Biochemist: The target is a polyketide cyclase/dehydrase from leotiomyceta, with this sequence: MPRVRIELDIAATPKQVRAVILDFPRYPEWHTSFIKSLTPIPPSRSPFDLIPGDKLVAAFDGSTIEPVVLNNTPAEFRWRGSAFLGAFAGEHYFEFRESEKVDGGCLFVHGEDYVGWLTWLFGEGWLGFARASVVAMYEGFSRDVKTRVEGLKRDGGSAS

The starting minibinder is: MIDILKVILKNDKDIEFMIEMLKRALEKLKKMDLDEEEYEEMKKTIEKIIEFLENILEERKKQQ

Co-folded model of the target and the binder:
Amino acid sequence: MPRVRIELDIAATPKQVRAVILDFPRYPEWHTSFIKSLTPIPPSRSPFDLIPGDKLVAAFDGSTIEPVVLNNTPAEFRWRGSAFLGAFAGEHYFEFRESEKVDGGCLFVHGEDYVGWLTWLFGEGWLGFARASVVAMYEGFSRDVKTRVEGLKRDGGSAS
Amino acid sequence: MIDILKVILKNDKDIEFMIEMLKRALEKLKKMDLDEEEYEEMKKTIEKIIEFLENILEERKKQQ
């Protein structure tokens, strides 16, 4: 099955990293390219309370979709976005694991599993021409998360 | 999913490659054991995607 998977160690706990990911209104403060905004449906729903089957409005540069939440646990936040009546679909995910490299840190996993009947028809090779660009985009997002979480840890310790 | 589509749509060569892959998918679809309704629905979906991508290429030729 085609997939993209990026790992990055962050000097903050898994819970702290997850809190940044779920703090949807604050995304414009630290990330300006890949994900423009995430909003629960209905907008009053706390992101922490999202359960499988709930929907989001996800705005990317130049497009908006309504993915369906598949998982929202301390270990993983996952949604499914699709196009063309489900012919193209992907499960976008974040994992919040304990880091083995950074004491008290998080191994932040970021990726997408490609599903849908059309991706099946293409087989394993279809992602190859776009993989490098997608990987770069995910790595950029993951670095922005790292910068944000580690920055909040310093500022929170001094300001709060 | 939308992230891979954004990558493809930025580069005309990637659009052309996706159209090629979609045409191959149409040929594969003919060989699958599908009922008529299922086959027609999937065929129409693929054809709509090809048309969408071809329109993007034509619009860019007109702009330059």
């Amino acid at each position: 099955m085609p997939r993209v998977r990026i790992e990055l160690d962050i000097a903050a706990t898994p819970k702290q990293v997850r809190a940044v990911i779920l703090d949807f209104p604050r995304y414009p403060e630290w990330h300006t390219s890949f994900i423009k905004s995430l909003t629960p449906i209905p907008p009053s729903r706390s992101p922490f309370d999202l359960i499988p089957g709930d929907k989001l409005v996800a705005a990317f540069d130049g497009s908006t979709i309504e993915p369906v939440v598949l998982n929202n646990t301390p270990a993983e936040f996952r949604w499914r976005g699709s196009a063309f009546l489900g012919a193209f679909a992907g499960e976008h995910y974040f994992e919040f694991r304990e880091s083995e490299k950074v004491d008290g840190g998080c191994l932040f996993v970021h990726g997408e599993d490609y599903v849908g009947w059309l991706t099946w028809l293409f087989g394993e090779g279809w992602l190859g021409f776009a993989r490098a660009s997608v990987v770069a985009m995910y790595e950029g997002f993951s670095r922005d998360v790292k910068t944000r979480v580690e920055g909040l840890k310093r500022d929170g310790g001094s300001a709060s | 999913m939308i992230d891979i589509l954004k990558v493809i749509l930025k580069n005309d060569k990637d659009i052309e490659f996706m159209i090629e892959m979609l045409k191959r998918a149409l040929e594969k679809l003919k060989k699958m054991d599908l009922d008529e309704e299922e086959y027609e629905e999937m065929k129409k979906t693929i054809e709509k995607i090809i048309e969408f991508l071809e329109n993007i290429l034509e619009e860019r030729k007109k702009q330059q």

Structural biologist: All structures here are computed, and the effects on binding are predictions that no experiment has tested.

Biochemist: What does the first trial, L5->M + I49->R in the binder, do?

Structural biologist: L5 only grazes target A83, while I49 rests against target F84. The pair is predicted to weaken binding, so the starting design stays. No reliable pose emerges, but a charged arginine may suit that oily patch poorly.

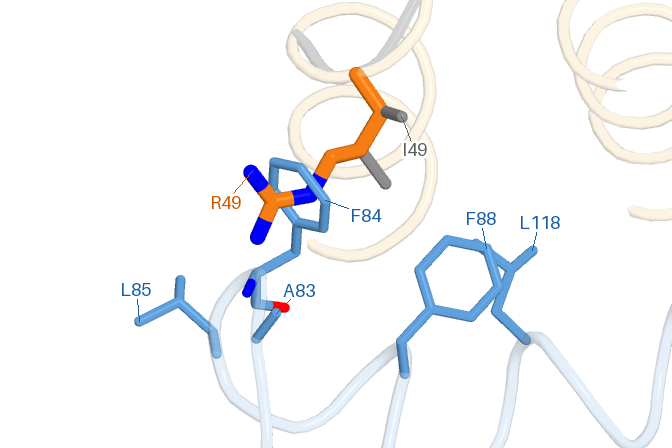
I49->R is overlaid on the earlier pose near target F84, L85 and L118, with the old side chain gray, the new one orange and target residues blue. These views use one predicted model apiece and draw its polar contacts as dashes; the text follows the consensus of the predictions, so the two can differ.

Biochemist: What about F17->Y?

Structural biologist: F17 lies against target F129. The modelled interaction is essentially unchanged, and the mutation is not kept. Tyrosine makes the same contact, so its hydroxyl apparently adds little.

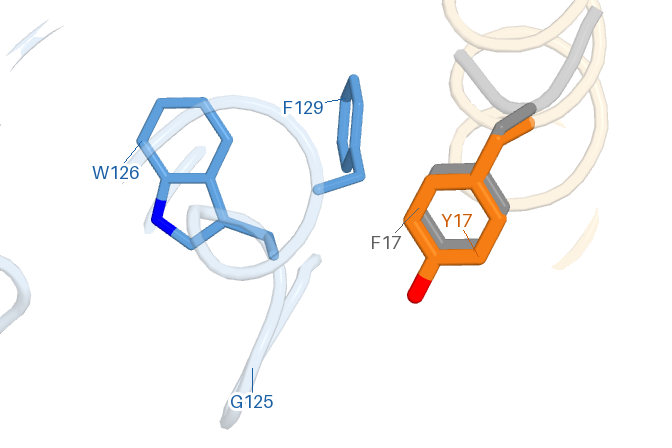
F17->Y is shown beside target W126 and F129.

Biochemist: And F17->L + K28->R?

Structural biologist: F17 touches target F129, while K28 leans on target L121 and hydrogen-bonds to its backbone. Predicted binding stays about level, so neither is adopted. Leucine still reaches F129, suggesting that contact needs no ring. Arginine keeps the hydrogen bond but loses the packing.

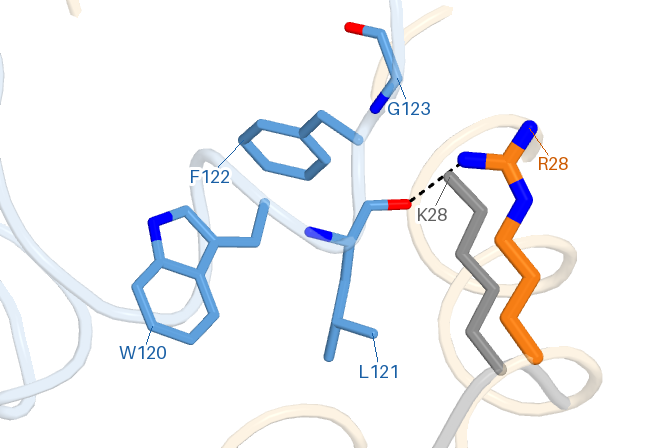
K28->R is shown near target W120, L121 and F122.

Biochemist: What happens with I8->P?

Structural biologist: I8, in the binder's first helix, also touches target F129. This is a predicted loss, and isoleucine stays. The variant cannot be placed with confidence, but proline lacks a backbone amide hydrogen and probably disturbs the helix.

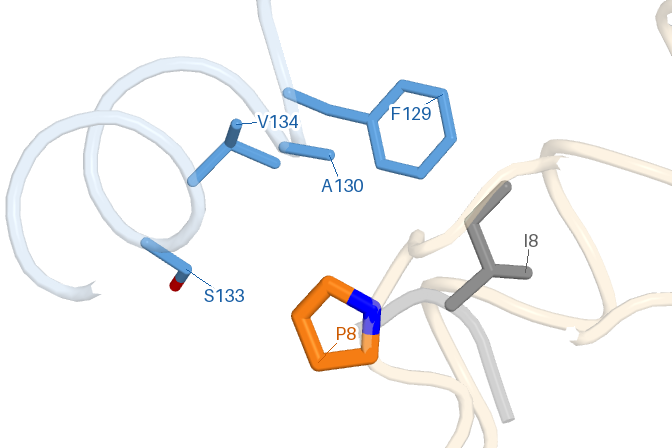
I8->P is overlaid on the earlier pose near target F129 and A130.

Biochemist: How does D3->A fare?

Structural biologist: D3 sits against target F34, M137 and Y138, hydrogen-bonding to Y138, with the target's acidic E112 nearby. The modelled interaction gets stronger, making this the running best. Alanine keeps only the F34 contact, and binder M1 and I2 rearrange their contacts. Removing a negative charge from a greasy site beside another acid probably outweighs the lost hydrogen bond.

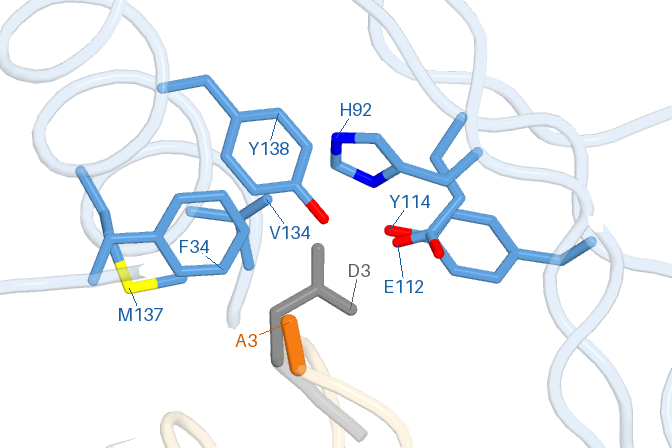
D3->A is shown among target F34, E112, M137 and Y138.

Biochemist: What comes of adding I2->Y + M42->K?

Structural biologist: I2 now touches target G81, S82, F88, A89 and G90, and M42, in the third helix, touches target W117. The result is a predicted gain, and both carry forward. Tyrosine lies against target F60 and I65, while binder M1 regains its backbone hydrogen bond to target E112. Lysine still meets W117. The ring may fit better beside F60, though either mutation could be responsible.

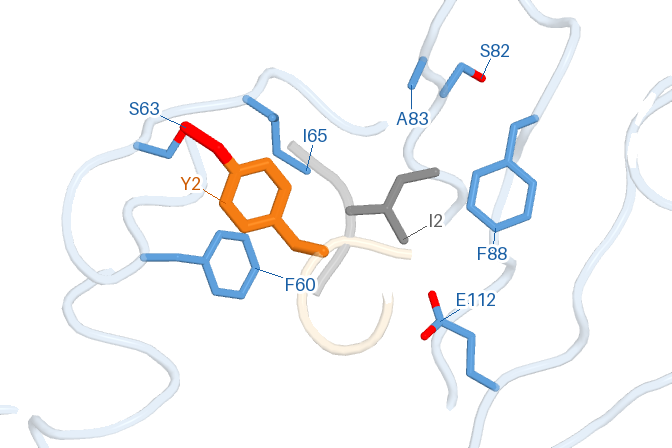
I2->Y is shown with target F60, I65 and F88.

Biochemist: And I4->L + M21->L?

Structural biologist: I4 nestles among target F88, Y114, W126, L127, A130 and V134, and M21, in the second helix, meets target F122 and W126. Together they are predicted to strengthen binding, and both join the running best. L4 loses A130 and L21 loses W126, so the contacts do not explain the gain. Leucine's preference for helices may contribute.

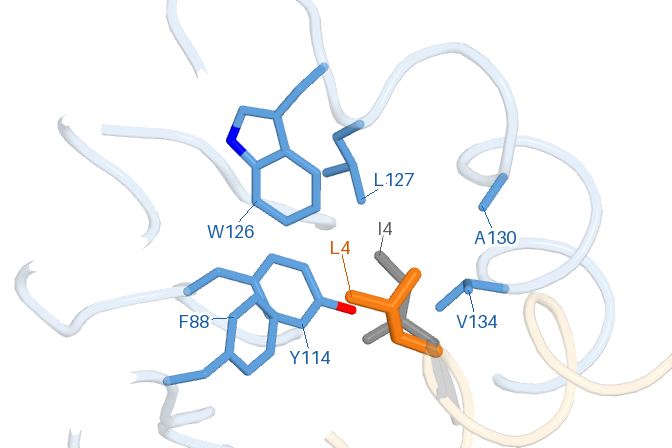
I4->L is shown among target F88, Y114, W126 and V134.

Biochemist: What about D14->Y + F17->K + K48->N?

Structural biologist: D14 and F17 both touch target F129, while K48 has no lasting contact. The modelled interaction gets stronger, and all three are kept. Y14 covers target F129 and A130 and hydrogen-bonds to the F129 backbone. K17 still touches F129, and N48 stays out of contact. Tyrosine is a plausible source of the gain, but this trial does not isolate it.

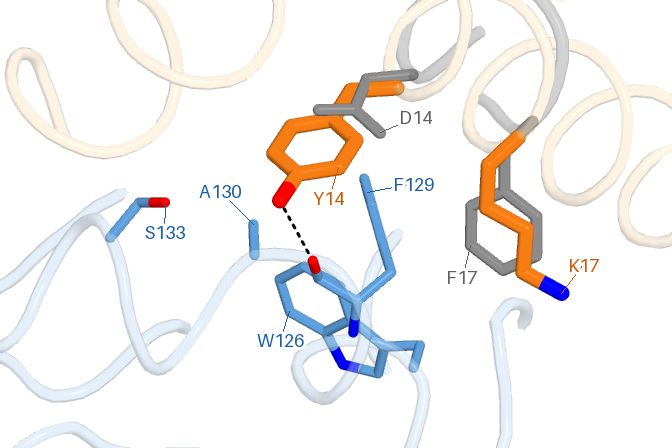
D14->Y + F17->K is shown around target F129 and A130.

Biochemist: How does M1->Y + V7->S + L22->W turn out?

Structural biologist: M1 fits against target G81, S82, A83, F88 and G90, with its backbone bonded to E112. V7 touches target S133 and V134, and L22 touches target L118 and F122. The predicted loss is large, and the running best stands. With no trustworthy pose, the cause is uncertain: the bigger rings may crowd their sites, and serine gives up nonpolar surface.

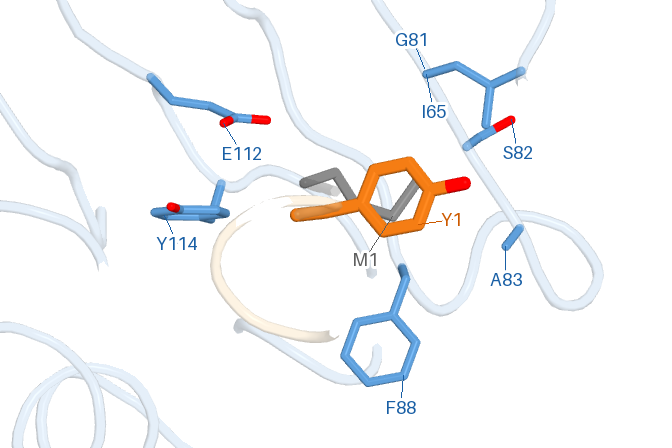
M1->Y is shown near target G81, F88 and E112.

Biochemist: And M1->F + L4->V?

Structural biologist: M1 occupies that same site, and L4 touches target F88, Y114, W126, L127 and V134. The modelled interaction gets much weaker, so both are dropped. Phenylalanine keeps methionine's contacts and adds target A89 and a backbone hydrogen bond to target Y138, but valine no longer reaches F88. A shorter, beta-branched residue may underfill this pocket and favor the helix less, though the ring could also be at fault.

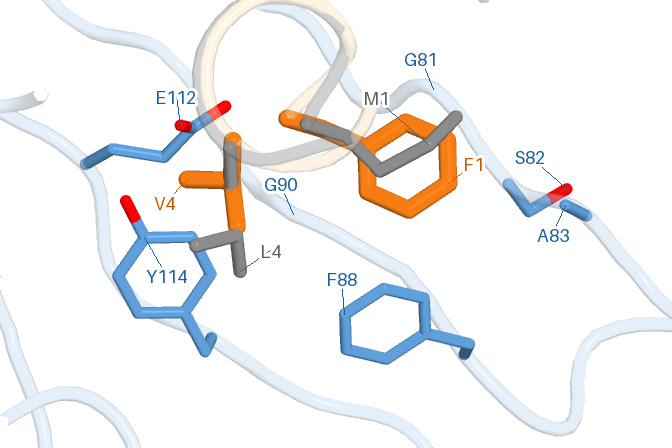
M1->F + L4->V is shown with target F88, E112 and Y114.

Biochemist: What does Y14->F + L21->V do?

Structural biologist: Y14 has its packing and hydrogen bond at target F129, and L21 currently touches target F122 and W126. This pair is predicted to weaken binding and is set aside. Phenylalanine preserves the packing but cannot make the bond, and valine reaches only F122. Either loss could matter.

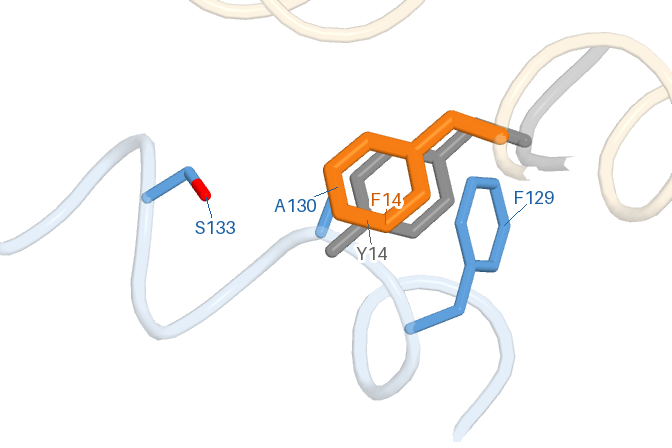
Y14->F is shown beside target F129, A130 and S133.

Biochemist: What about Y2->L + L22->I?

Structural biologist: Y2 now touches target F34 and F60 and hydrogen-bonds to the backbone of target D61. L22 spans target L118 and F122. The outcome is a predicted loss, so neither stays. L2 meets target F60 and I65 without the hydrogen bond, and I22 loses L118. Both tyrosine's reach and leucine's shape may be useful here.

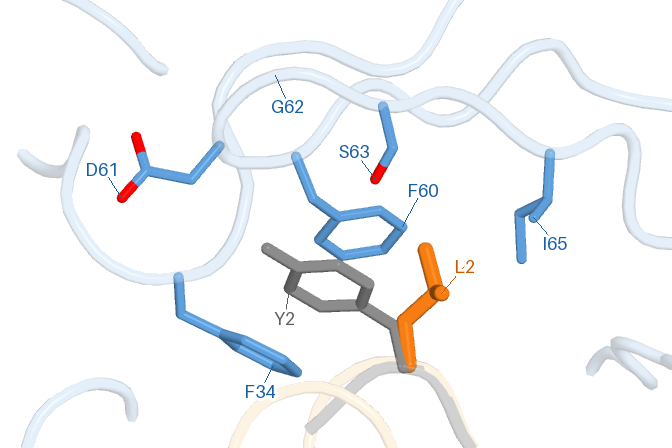
Y2->L is shown near target F34, F60, D61 and I65.

Biochemist: And A3->Q + I49->M?

Structural biologist: A3 sits against target F34 and Y138, and I49 against target F84. The modelled interaction gets weaker, leaving the running best as it is. Glutamine adds target M137 and methionine adds target L118, so the contacts alone give no explanation. Burying glutamine's polar amide may be costly.

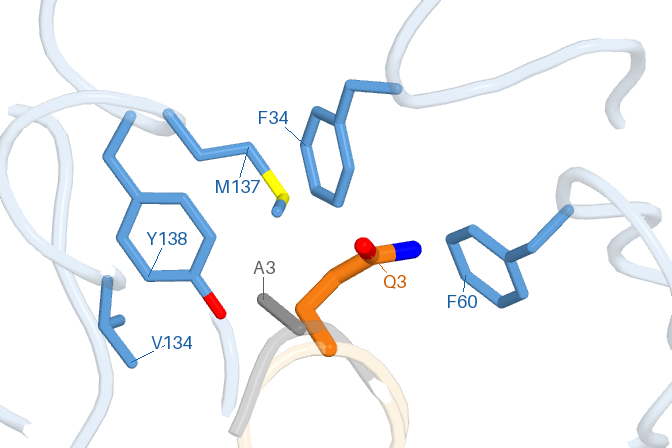
A3->Q is shown among target F34, M137 and Y138.

Biochemist: How does L21->Y + R24->Q compare?

Structural biologist: L21 touches target F122 and W126, while R24 has no consistent partner. There is no clear predicted change, and the pair is not kept. Tyrosine also reaches target F129, and Q24 remains free. The site seems to accommodate a ring without rewarding it.

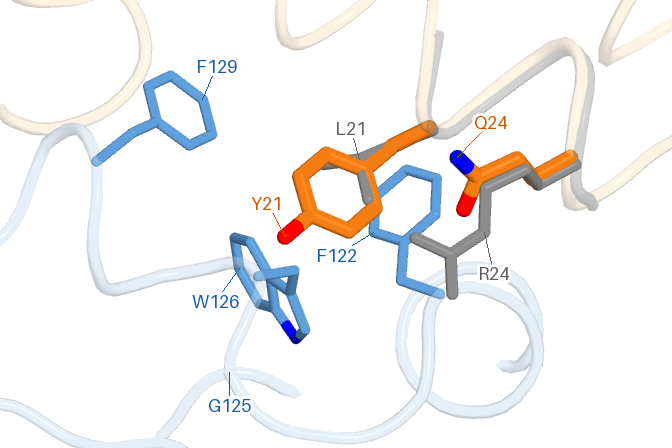
L21->Y + R24->Q is shown near target F122, W126 and F129.

Biochemist: What happens with M1->F + E58->K?

Structural biologist: M1 lies in its site by target G81 and F88, and E58 makes no stable contact. The combination is predicted to weaken binding and is discarded. Phenylalanine adds target I65, while K58 finds no partner. Every trial with a ring at binder position 1 loses, which suggests flexible methionine fits better, although each includes other mutations.

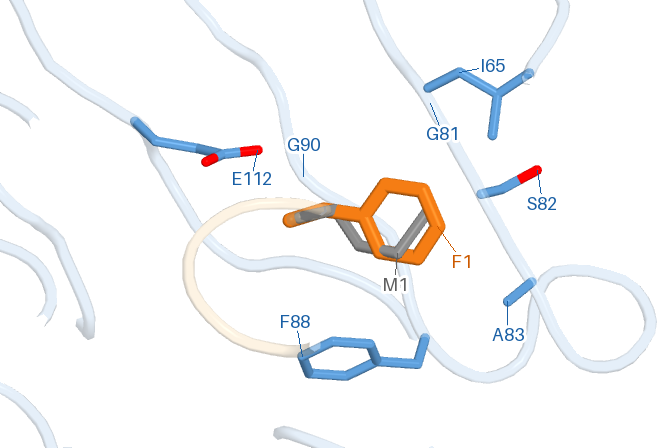
M1->F is shown with target I65, G81, F88 and E112.

Biochemist: And L5->F + T45->I?

Structural biologist: L5 has no persistent contact, and T45 touches target W117. This brings a predicted gain, and both are kept. F5 reaches target A83, F84 and F88, while I45 holds W117 and adds target L85. Both extend nonpolar contact over the same region, so either or both may help.

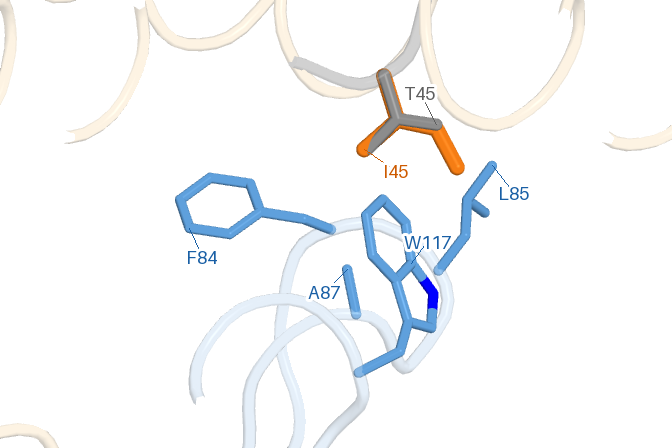
T45->I is shown beside target F84, L85 and W117.

Biochemist: Which design is best overall?

Structural biologist: The one carrying I2->Y + A at position 3 from D3->A, together with I4->L + L5->F + D14->Y + F17->K + M21->L + M42->K + T45->I + K48->N. Its modelled interaction is far stronger than the starting design's, and its interface is confidently predicted.

Its sequence is: MYALFKVILKNDKYIEKMIELLKRALEKLKKMDLDEEEYEEKKKIIENIIEFLENILEERKKQQ

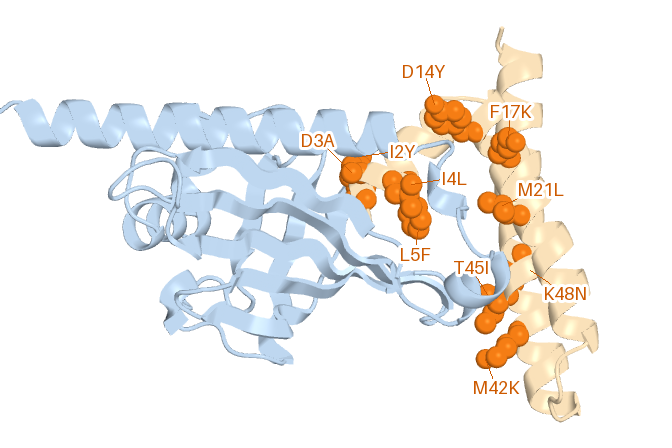
The whole final complex is shown with the target pale blue, the binder pale orange and side chains that differ from the start as orange spheres.

Biochemist: So what does this target want from a binder?

Structural biologist: The predictions favor a largely nonpolar face, anchored by the binder's opening residues. They prefer methionine at position 1, tyrosine at 2 for target F60 and the D61 backbone, and small, uncharged alanine at 3 near target F34 and E112. Leucine at 4 and phenylalanine at 5 both meet target F88.

On the binder's second helix, they favor tyrosine at 14, bonding to the target's F129 backbone, and leucines at 21 and 22 against target F122. On the third, isoleucines at 45, 46 and 49 cover target F84, L85, W117 and L118. Binder position 17 tolerates varied side chains.

They disfavor an acid at binder position 3 and proline at 8. Less certainly, because those mutations come in groups, they argue against rings at 1, valine at 4 or 21, arginine at 49, and giving up the tyrosine hydroxyls at 2 and 14. Extra contacts alone do not ensure a predicted gain; shape and charge appear to matter too.